Biochemist: The target is an opioid growth factor receptor-related protein from Gammaproteobacteria.

Target sequence: HFWLEHDHKYIQVLFPIDEGTKFNQHAPLVTQADREAFANSEELRIAHLKVLDLLLDFWGLQRDGCEISSLLELSPANHVWLKSHDHNQLRLTRAIRSLYLLGNEQIAANLCDFLVAAARETGMVSDKTVEYWRNALKG

Starting minibinder: MKVDKLFEKDELIDISLKISKDNFDEEEYEEFKKEVKEFYEELAKEKGFEISIFEALDVLVEALLEIGLSRIQLFLIAKKLIDELENR

The predicted pose of the binder on its target:
Amino acid sequence: HFWLEHDHKYIQVLFPIDEGTKFNQHAPLVTQADREAFANSEELRIAHLKVLDLLLDFWGLQRDGCEISSLLELSPANHVWLKSHDHNQLRLTRAIRSLYLLGNEQIAANLCDFLVAAARETGMVSDKTVEYWRNALKG
Amino acid sequence: MKVDKLFEKDELIDISLKISKDNFDEEEYEEFKKEVKEFYEELAKEKGFEISIFEALDVLVEALLEIGLSRIQLFLIAKKLIDELENR
């Protein structure tokens, strides 16, 4: 049950944020120096977007420049995060926060906007999750 | 690359070691190598011999987090795994 009891550590390394959890004390938190390094390096920001693109594909989404979209009809079959209580809803929150902190603010906002609109259109995502997604842009 | 592509255990071990090696001295690298092999072997016993990119990322990151690498070093090694598997 090791894999079931722990959040996937690769998400924490690929989408680092400024707040830890009680279950993940191994991954370093984002520092001001990290934020400045990403702000000053187009290469790091591009690398972060390539990582995002892998996860977007898994999430049934795509990115073109700053635009987030779905080529498929919004449904739980095509988008795992539309399933009730899916852990990917929190992983999306983390991705939004990490992109915002590390120099891809517009893409973070666009991802959030797409997800909130999808939640409202389908009615399949709780208000609490929508609140988490919106709060990932602030703080 | 599509996220549903699967990879062989031994190929993933070789890639994981290659992309990580420059971050270790000789003694650290030998311990890291042992850990990577053990983690992939444990995964193969549980899940079978064909491994997803996400499972490979889990193994590599688990092994790397036992070493005191910086955030950027960890991020870049994990990103290199994605790059390598995209080329396969």
């Amino acid at each position: 049950h090791f894999w079931l009891e722990h959040d996937h550590k690769y998400i924490q390394v690929l989408f680092p944020i400024d707040e830890g959890t009680k279950f993940n004390q191994h991954a370093p938190l984002v520092t001001q120096a990290d934020r400045e390094a990403f702000a000053n390096s187009e290469e790091l920001r591009i690398a972060h977007l390539k990582v995002l693109d892998l996860l977007l594909d898994f999430w049934g989404l795509q990115r073109d420049g700053c635009e987030i979209s779905s080529l498929l009809e919004l449904s739980p079959a095509n988008h795992v995060w539309l399933k009730s209580h899916d852990h990917n809803q929190l992983r999306l929150t983390r991705a939004i926060r990490s992109l915002y902190l590390l120099g891809n603010e517009q893409i973070a906002a666009n991802l959030c906007d797409f997800l909130v609109a999808a939640a409202r259109e389908t009615g399949m995502v709780s208000d609490k999750t929508v609140e988490y997604w919106r709060n990932a842009l602030k703080g | 690359m599509k996220v549903d592509k699967l990879f062989e255990k031994d190929e993933l071990i070789d890639i994981s070691l290659k992309i990580s090696k420059d971050n270790f001295d000789e003694e650290e690298y030998e311990e890291f190598k042992k850990e990577v092999k053990e983690f992939y072997e444990e995964l193969a016993k549980e899940k079978g011999f064909e491994i997803s990119i996400f499972e490979a990322l889990d193994v590599l990151v688990e092994a790397l987090l036992e070493i005191g690498l910086s955030r950027i070093q960890l991020f870049l090694i994990a990103k290199k795994l994605i790059d390598e598997l995209e080329n396969r």

Structural biologist: All structures and effects here come from comparing computed models, and none is measured.

Biochemist: The first step pairs E62K with R71K. Binder Glu62 forms a salt bridge with target Lys9, while Arg71 touches target Pro16, Pro28, Val30 and Asp34. Is the pair likely to make the binder stickier?

Structural biologist: No, likely unchanged, so the starting design remains the baseline. Lys62 has no steady contact, but Lys71 forms a salt bridge with target Asp34, which may offset the loss.

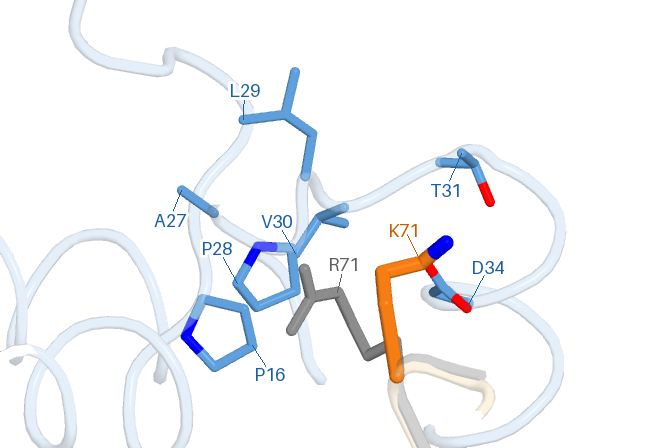
R71K near target Pro28, Leu29 and Asp34, with the old side chain gray, the new one orange and target residues blue. These views use one predicted model apiece and draw its polar contacts as dashes; the text counts only contacts that most of the models share.

Biochemist: Next come E46D and D83Q, at binder positions with no steady target contact. Is this variant stronger or weaker than the baseline?

Structural biologist: Weaker, by prediction. Neither new residue makes a steady contact, and binder Lys79 leaves target Lys50. The contacts don't reveal which substitution is responsible.

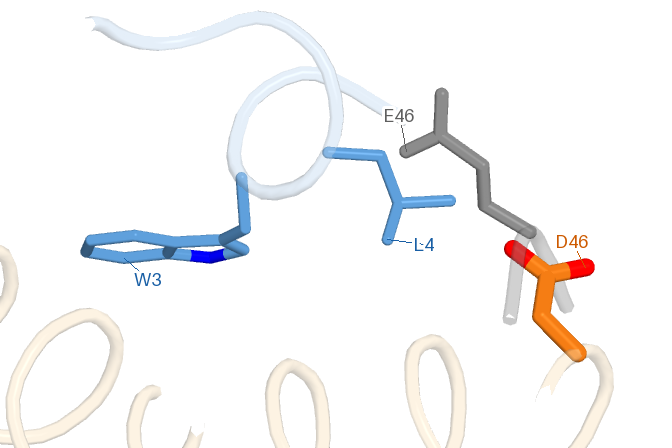
E46D with target Trp3 and Leu4.

Biochemist: Binder Met1, in the opening loop, only grazes target Leu54 and Asp57. Is M1L predicted to bind better?

Structural biologist: No, predicted comparable. Leu1 rests against target Leu54, but one hydrophobic contact at the chain's end probably adds little.

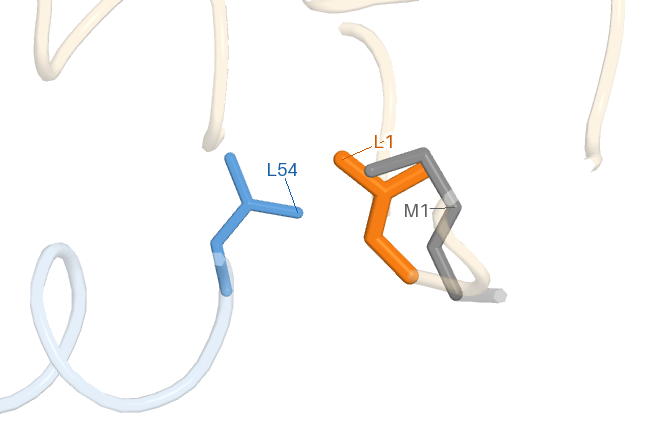
M1L beside target Leu54.

Biochemist: Binder Ile53, in helix 3, lies against target Leu54. Is I53D a good or bad idea for binding?

Structural biologist: A bad one; predicted affinity drops sharply. No reliable bound arrangement emerges, so the new contacts are unknown. A charged carboxylate is presumably costly to bury against leucine.

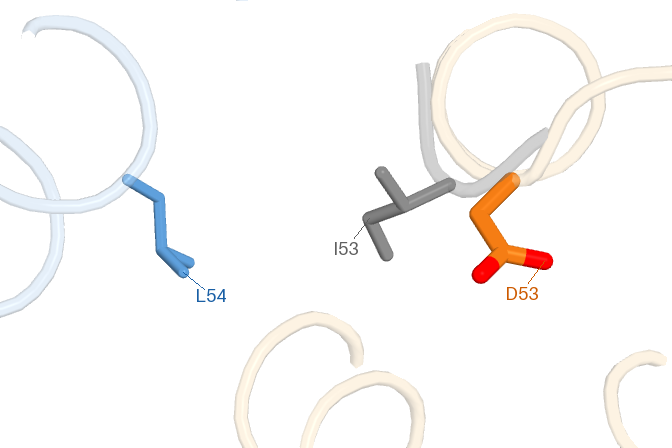
I53D beside target Leu54.

Biochemist: Binder Leu57 touches target Tyr10, and Phe75, in helix 4, sits among target Leu14, Phe38, Ala47, His48 and Val51. Would L57F with F75W be worth keeping?

Structural biologist: No, modelled binding declines steeply. Phe57 shifts to target Leu14, Trp75 hydrogen-bonds to that residue's backbone, and binder Asp58 loses target His8. The added bulk may disturb the fit, though either substitution could be responsible.

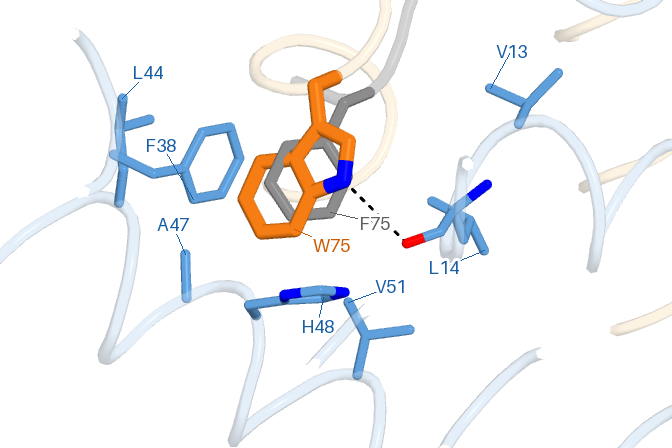
F75W among target Leu14, Phe38, Leu44, Ala47, His48 and Val51.

Biochemist: Now V3H with D58E. Binder Val3 touches target Leu54, Asp57 and Phe58; binder Asp58 hydrogen-bonds to target His8 and touches Tyr10. Is the pair likely to be stickier?

Structural biologist: Yes, likely stickier, and it becomes the baseline. His3 hydrogen-bonds to target Asp57 through both side chain and backbone, while still touching Phe58. The longer Glu58 lies along target Lys9 and Tyr10, hydrogen-bonding to Tyr10's backbone. These bonds plausibly help, but the two substitutions can't be credited separately.

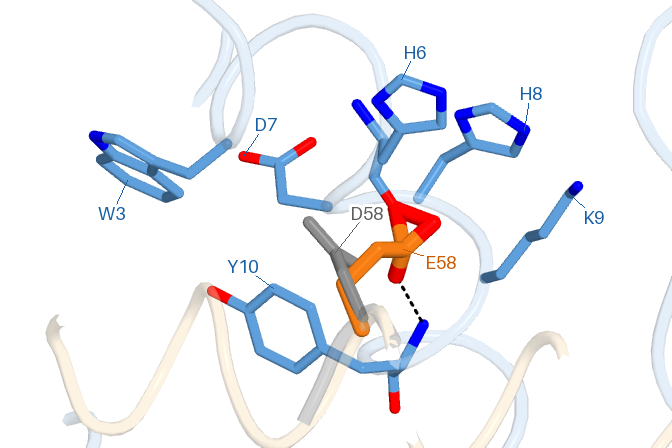
D58E near target His8, Lys9 and Tyr10.

Biochemist: E58Y then replaces that glutamate and its hydrogen bond to target Tyr10. Does that give a stronger or a weaker binder?

Structural biologist: A weaker one, in the models. Tyr58 touches target Trp3, His6 and Tyr10 but lacks the backbone hydrogen bond. The site seems to prefer a carboxylate, which can accept bonds from backbone amides, to a large ring.

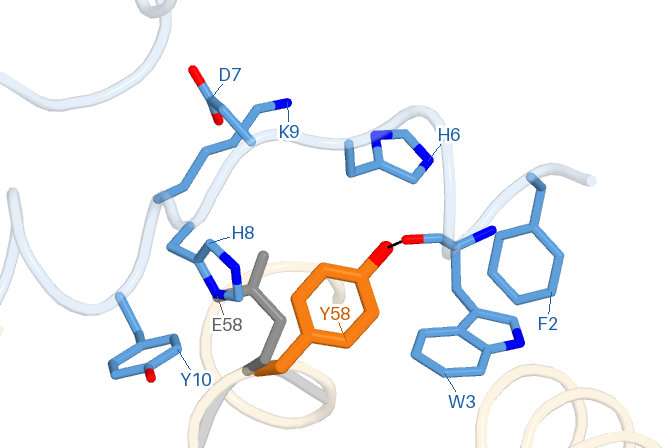
E58Y near target Trp3, His6, Lys9 and Tyr10.

Biochemist: Binder Ile53 touches target Leu54, and Val61, also in helix 3, meets target Lys9, Tyr10 and Val13. Is I53M with V61Y predicted to be better?

Structural biologist: No, predicted far worse. Met53 keeps Leu54, and Tyr61 reaches target Gln12 and Asn24, but binder His3 loses its backbone bond and Leu57 leaves target Tyr10. Tyrosine may crowd the helix out of position, though methionine could contribute too.

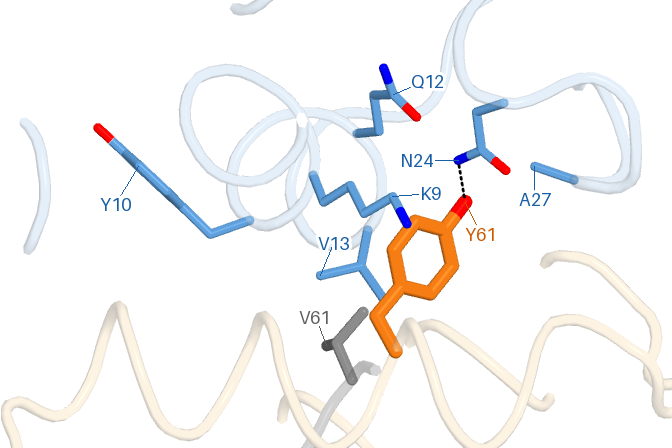
V61Y near target Lys9, Gln12, Val13 and Asn24.

Biochemist: Binder Phe54 nestles against target Tyr10, Leu54, Leu55 and Phe58. Is F54Q a good or bad idea?

Structural biologist: A bad idea; computed binding drops. Gln54 retains only Tyr10. A polar amide probably cannot cover this hydrophobic patch as the ring does.

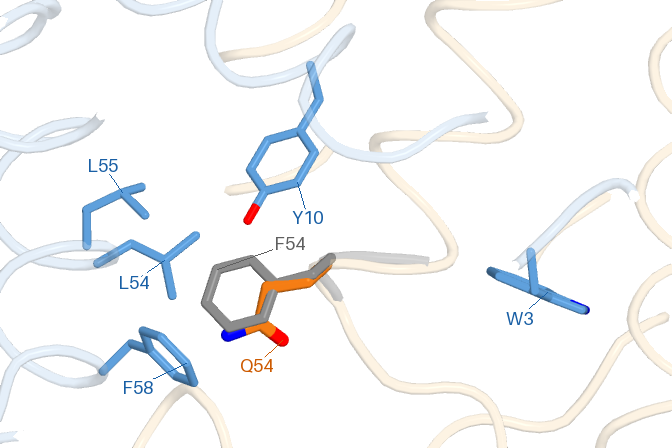
F54Q with target Tyr10, Leu54, Leu55 and Phe58.

Biochemist: Would V61S, on its own, be worth keeping where binder Val61 meets target Lys9, Tyr10 and Val13?

Structural biologist: Not especially; predicted binding barely changes. Ser61 keeps Lys9 and Tyr10, while binder Leu65 and Arg71 pick up target Val13. Neighbors apparently compensate for a smaller side chain.

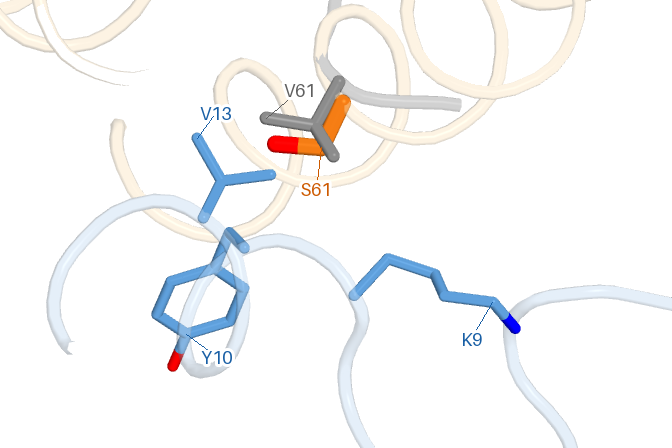
V61S beside target Lys9, Tyr10 and Val13.

Biochemist: Binder Leu74, in helix 4, contacts target Val13 and Pro28. Is L74E likely to make the binder stickier?

Structural biologist: No, likely unchanged. Glu74 only brushes those residues, while binder Arg71 gains a hydrogen bond to target Leu29's backbone. The position may be exposed enough to keep a charge in water.

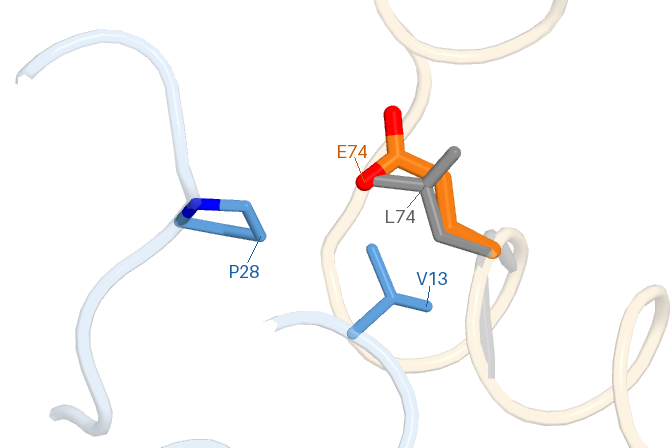
L74E beside target Val13 and Pro28.

Biochemist: Binder Arg71 touches target Pro16, Val30 and Asp34 and hydrogen-bonds to Pro28's backbone. Is R71F stronger or weaker?

Structural biologist: Neither; it is predicted to bind equivalently. Phe71 loses the hydrogen bond but lies against target Pro16, Pro28, Asp34 and Phe38. Ring packing seems a fair exchange here.

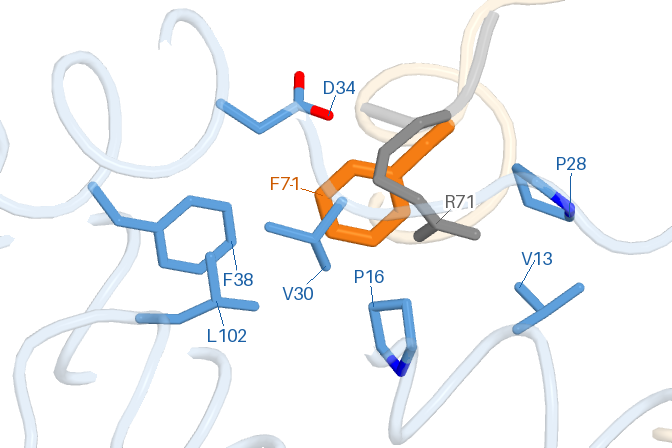
R71F among target Pro16, Pro28, Asp34 and Phe38.

Biochemist: Binder Leu65, in helix 3, touches target Lys9 and His26. Is L65I predicted to be the better binder?

Structural biologist: No, predicted comparable. Ile65 keeps His26 and trades Lys9 for Ala27, suggesting that the exact hydrophobic shape matters little.

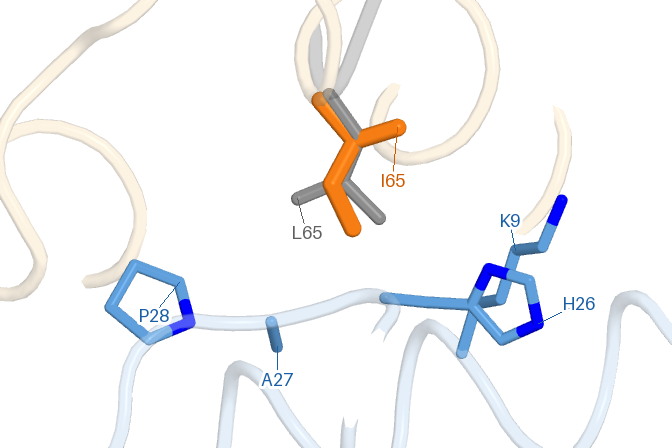
L65I near target Lys9, His26 and Ala27.

Biochemist: Now R71K alone, replacing the arginine that bonds to target Pro28's backbone. Good or bad idea?

Structural biologist: Neither, really; modelled binding holds steady. Lys71 touches target Pro28 and Leu29 and again forms a salt bridge with Asp34. Since phenylalanine also serves, positive charge appears optional.

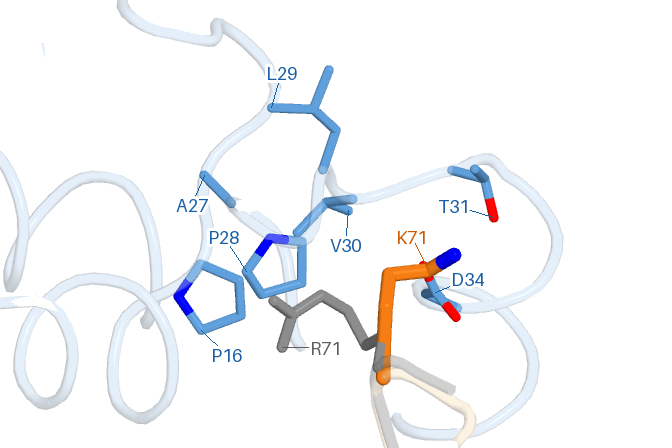
R71K near target Pro28, Leu29 and Asp34.

Biochemist: Binder Leu69, in the loop between helices 3 and 4, has no steady target contact. Would L69A be worth keeping?

Structural biologist: Yes, predicted binding improves, making this the baseline. Ala69 has no steady contact either, but binder Arg71 gains target Phe38, Ile72 gains Leu44 and Phe75 gains Pro16, while Leu65 loosens from Lys9 and His26. The effect looks indirect: a smaller loop residue may let helix 4 settle differently.

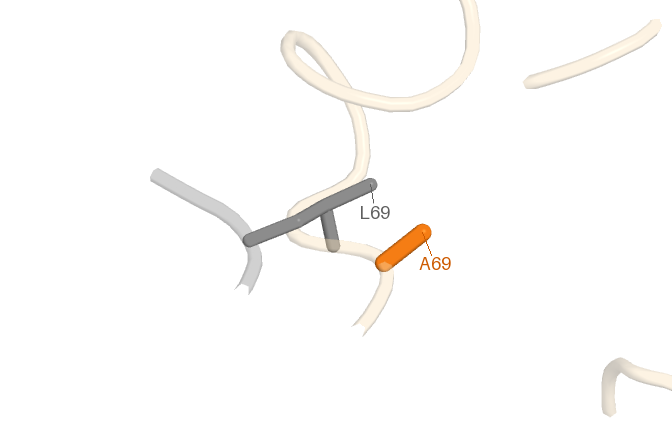
L69A, with no target residue close enough to be drawn.

Biochemist: Binder Leu65 now just skims target Lys9, Val13 and His26, and Phe75 contacts target Leu14, Pro16, Phe38 and His48. Is L65M with F75L likely to be stickier?

Structural biologist: No, likely unchanged. Met65 meets target Val13, and Leu75 touches Phe38, Ala47 and His48. The pocket seems to accept a smaller hydrophobic residue, although methionine could be masking a loss.

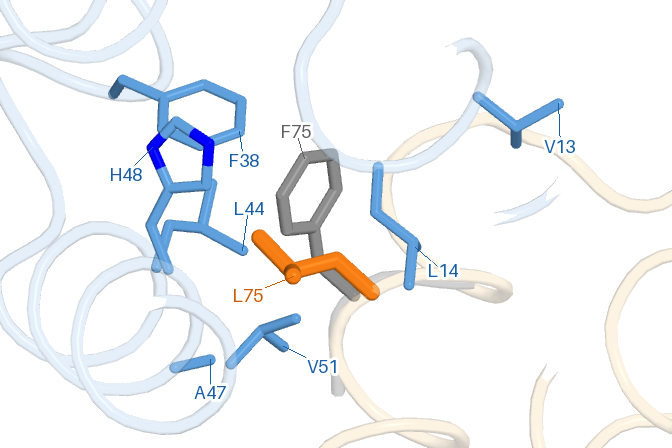
F75L among target Leu14, Phe38, Ala47 and His48.

Biochemist: In this baseline, binder Leu74 rests on target Val13. Is L74A stronger or weaker?

Structural biologist: Weaker, as computed. Ala74 hardly reaches Val13, binder Arg71 loses contacts with target Asp34 and Phe38, and Ile72 leaves Leu44. Since glutamate is tolerated, length may matter more than hydrophobicity for seating helix 4, though that comparison uses an earlier baseline.

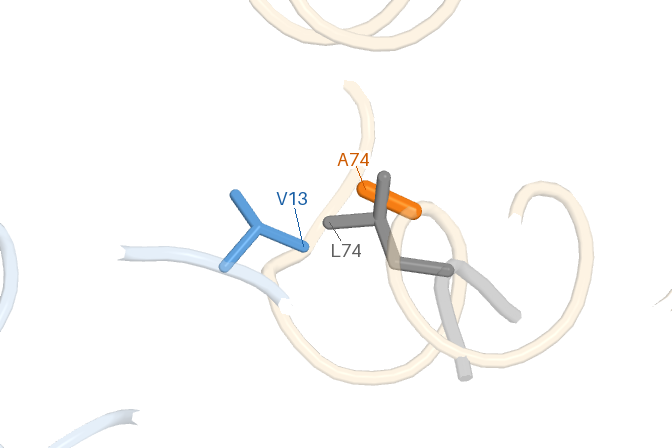
L74A beside target Val13.

Biochemist: Binder Glu62 and Glu86 form salt bridges with target Lys9 and Lys50, respectively. Is E62R with E86D predicted to bind better?

Structural biologist: No, predicted comparable. Asp86 keeps its bridge. Arg62 sits near the like-charged Lys9 but pairs with target Asp7 and touches Trp3, which may balance the repulsion.

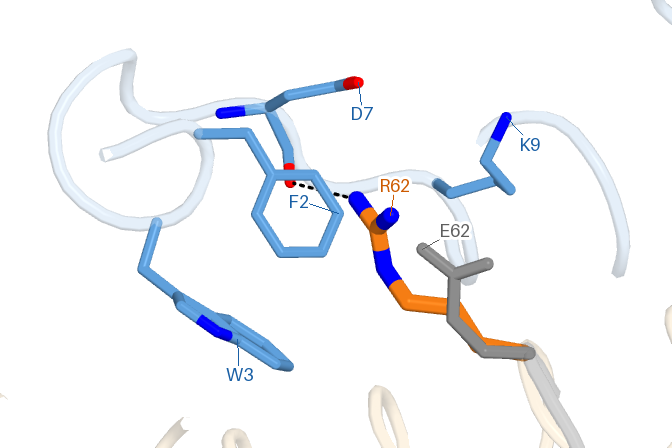
E62R near target Trp3, Asp7 and Lys9.

Biochemist: Which design comes out best overall?

Structural biologist: The one carrying V3H, D58E and L69A. It is predicted to bind far better than the starting design, with a confidently modelled interface.

Final sequence: MKHDKLFEKDELIDISLKISKDNFDEEEYEEFKKEVKEFYEELAKEKGFEISIFEALEVLVEALLEIGASRIQLFLIAKKLIDELENR

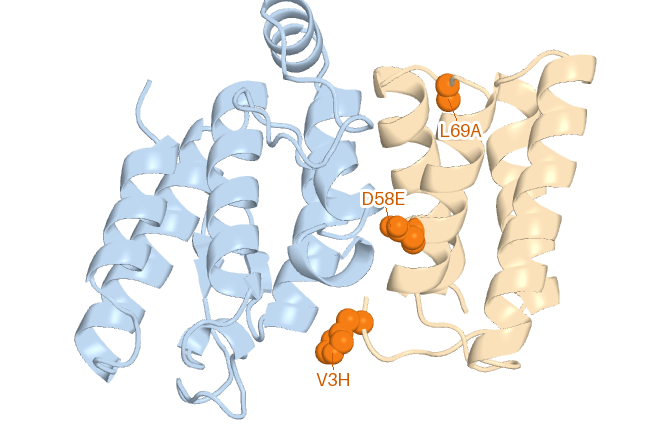
The final complex, with the target pale blue, the binder pale orange and side chains that differ from the start as orange spheres.

Biochemist: So what does this target want from a binder?

Structural biologist: The predictions favor a hydrophobic center bordered by hydrogen bonds. Binder Ile53 and Phe54 cover the patch around target Leu54, with Phe54 extending to Tyr10, Leu55 and Phe58. Binder Phe75 occupies a second site by target Leu14, Phe38 and His48, where leucine may also serve. At the edges, the models favor binder His3 bonding to target Asp57 together with Glu58 bonding to the backbone of target Lys9 and Tyr10. They also favor a small residue at binder loop position 69 and something longer than alanine at 74.

Binder positions 1, 62, 65 and 71 look permissive, and 61 accepts serine. The predictions argue against aspartate at 53, glutamine at 54 and tyrosine at 58. Larger rings at 57, 61 and 75 deserve caution, although each appears only alongside another substitution. Positions away from the target need care too, since the E46D and D83Q pair lowers predicted binding without making any steady contact.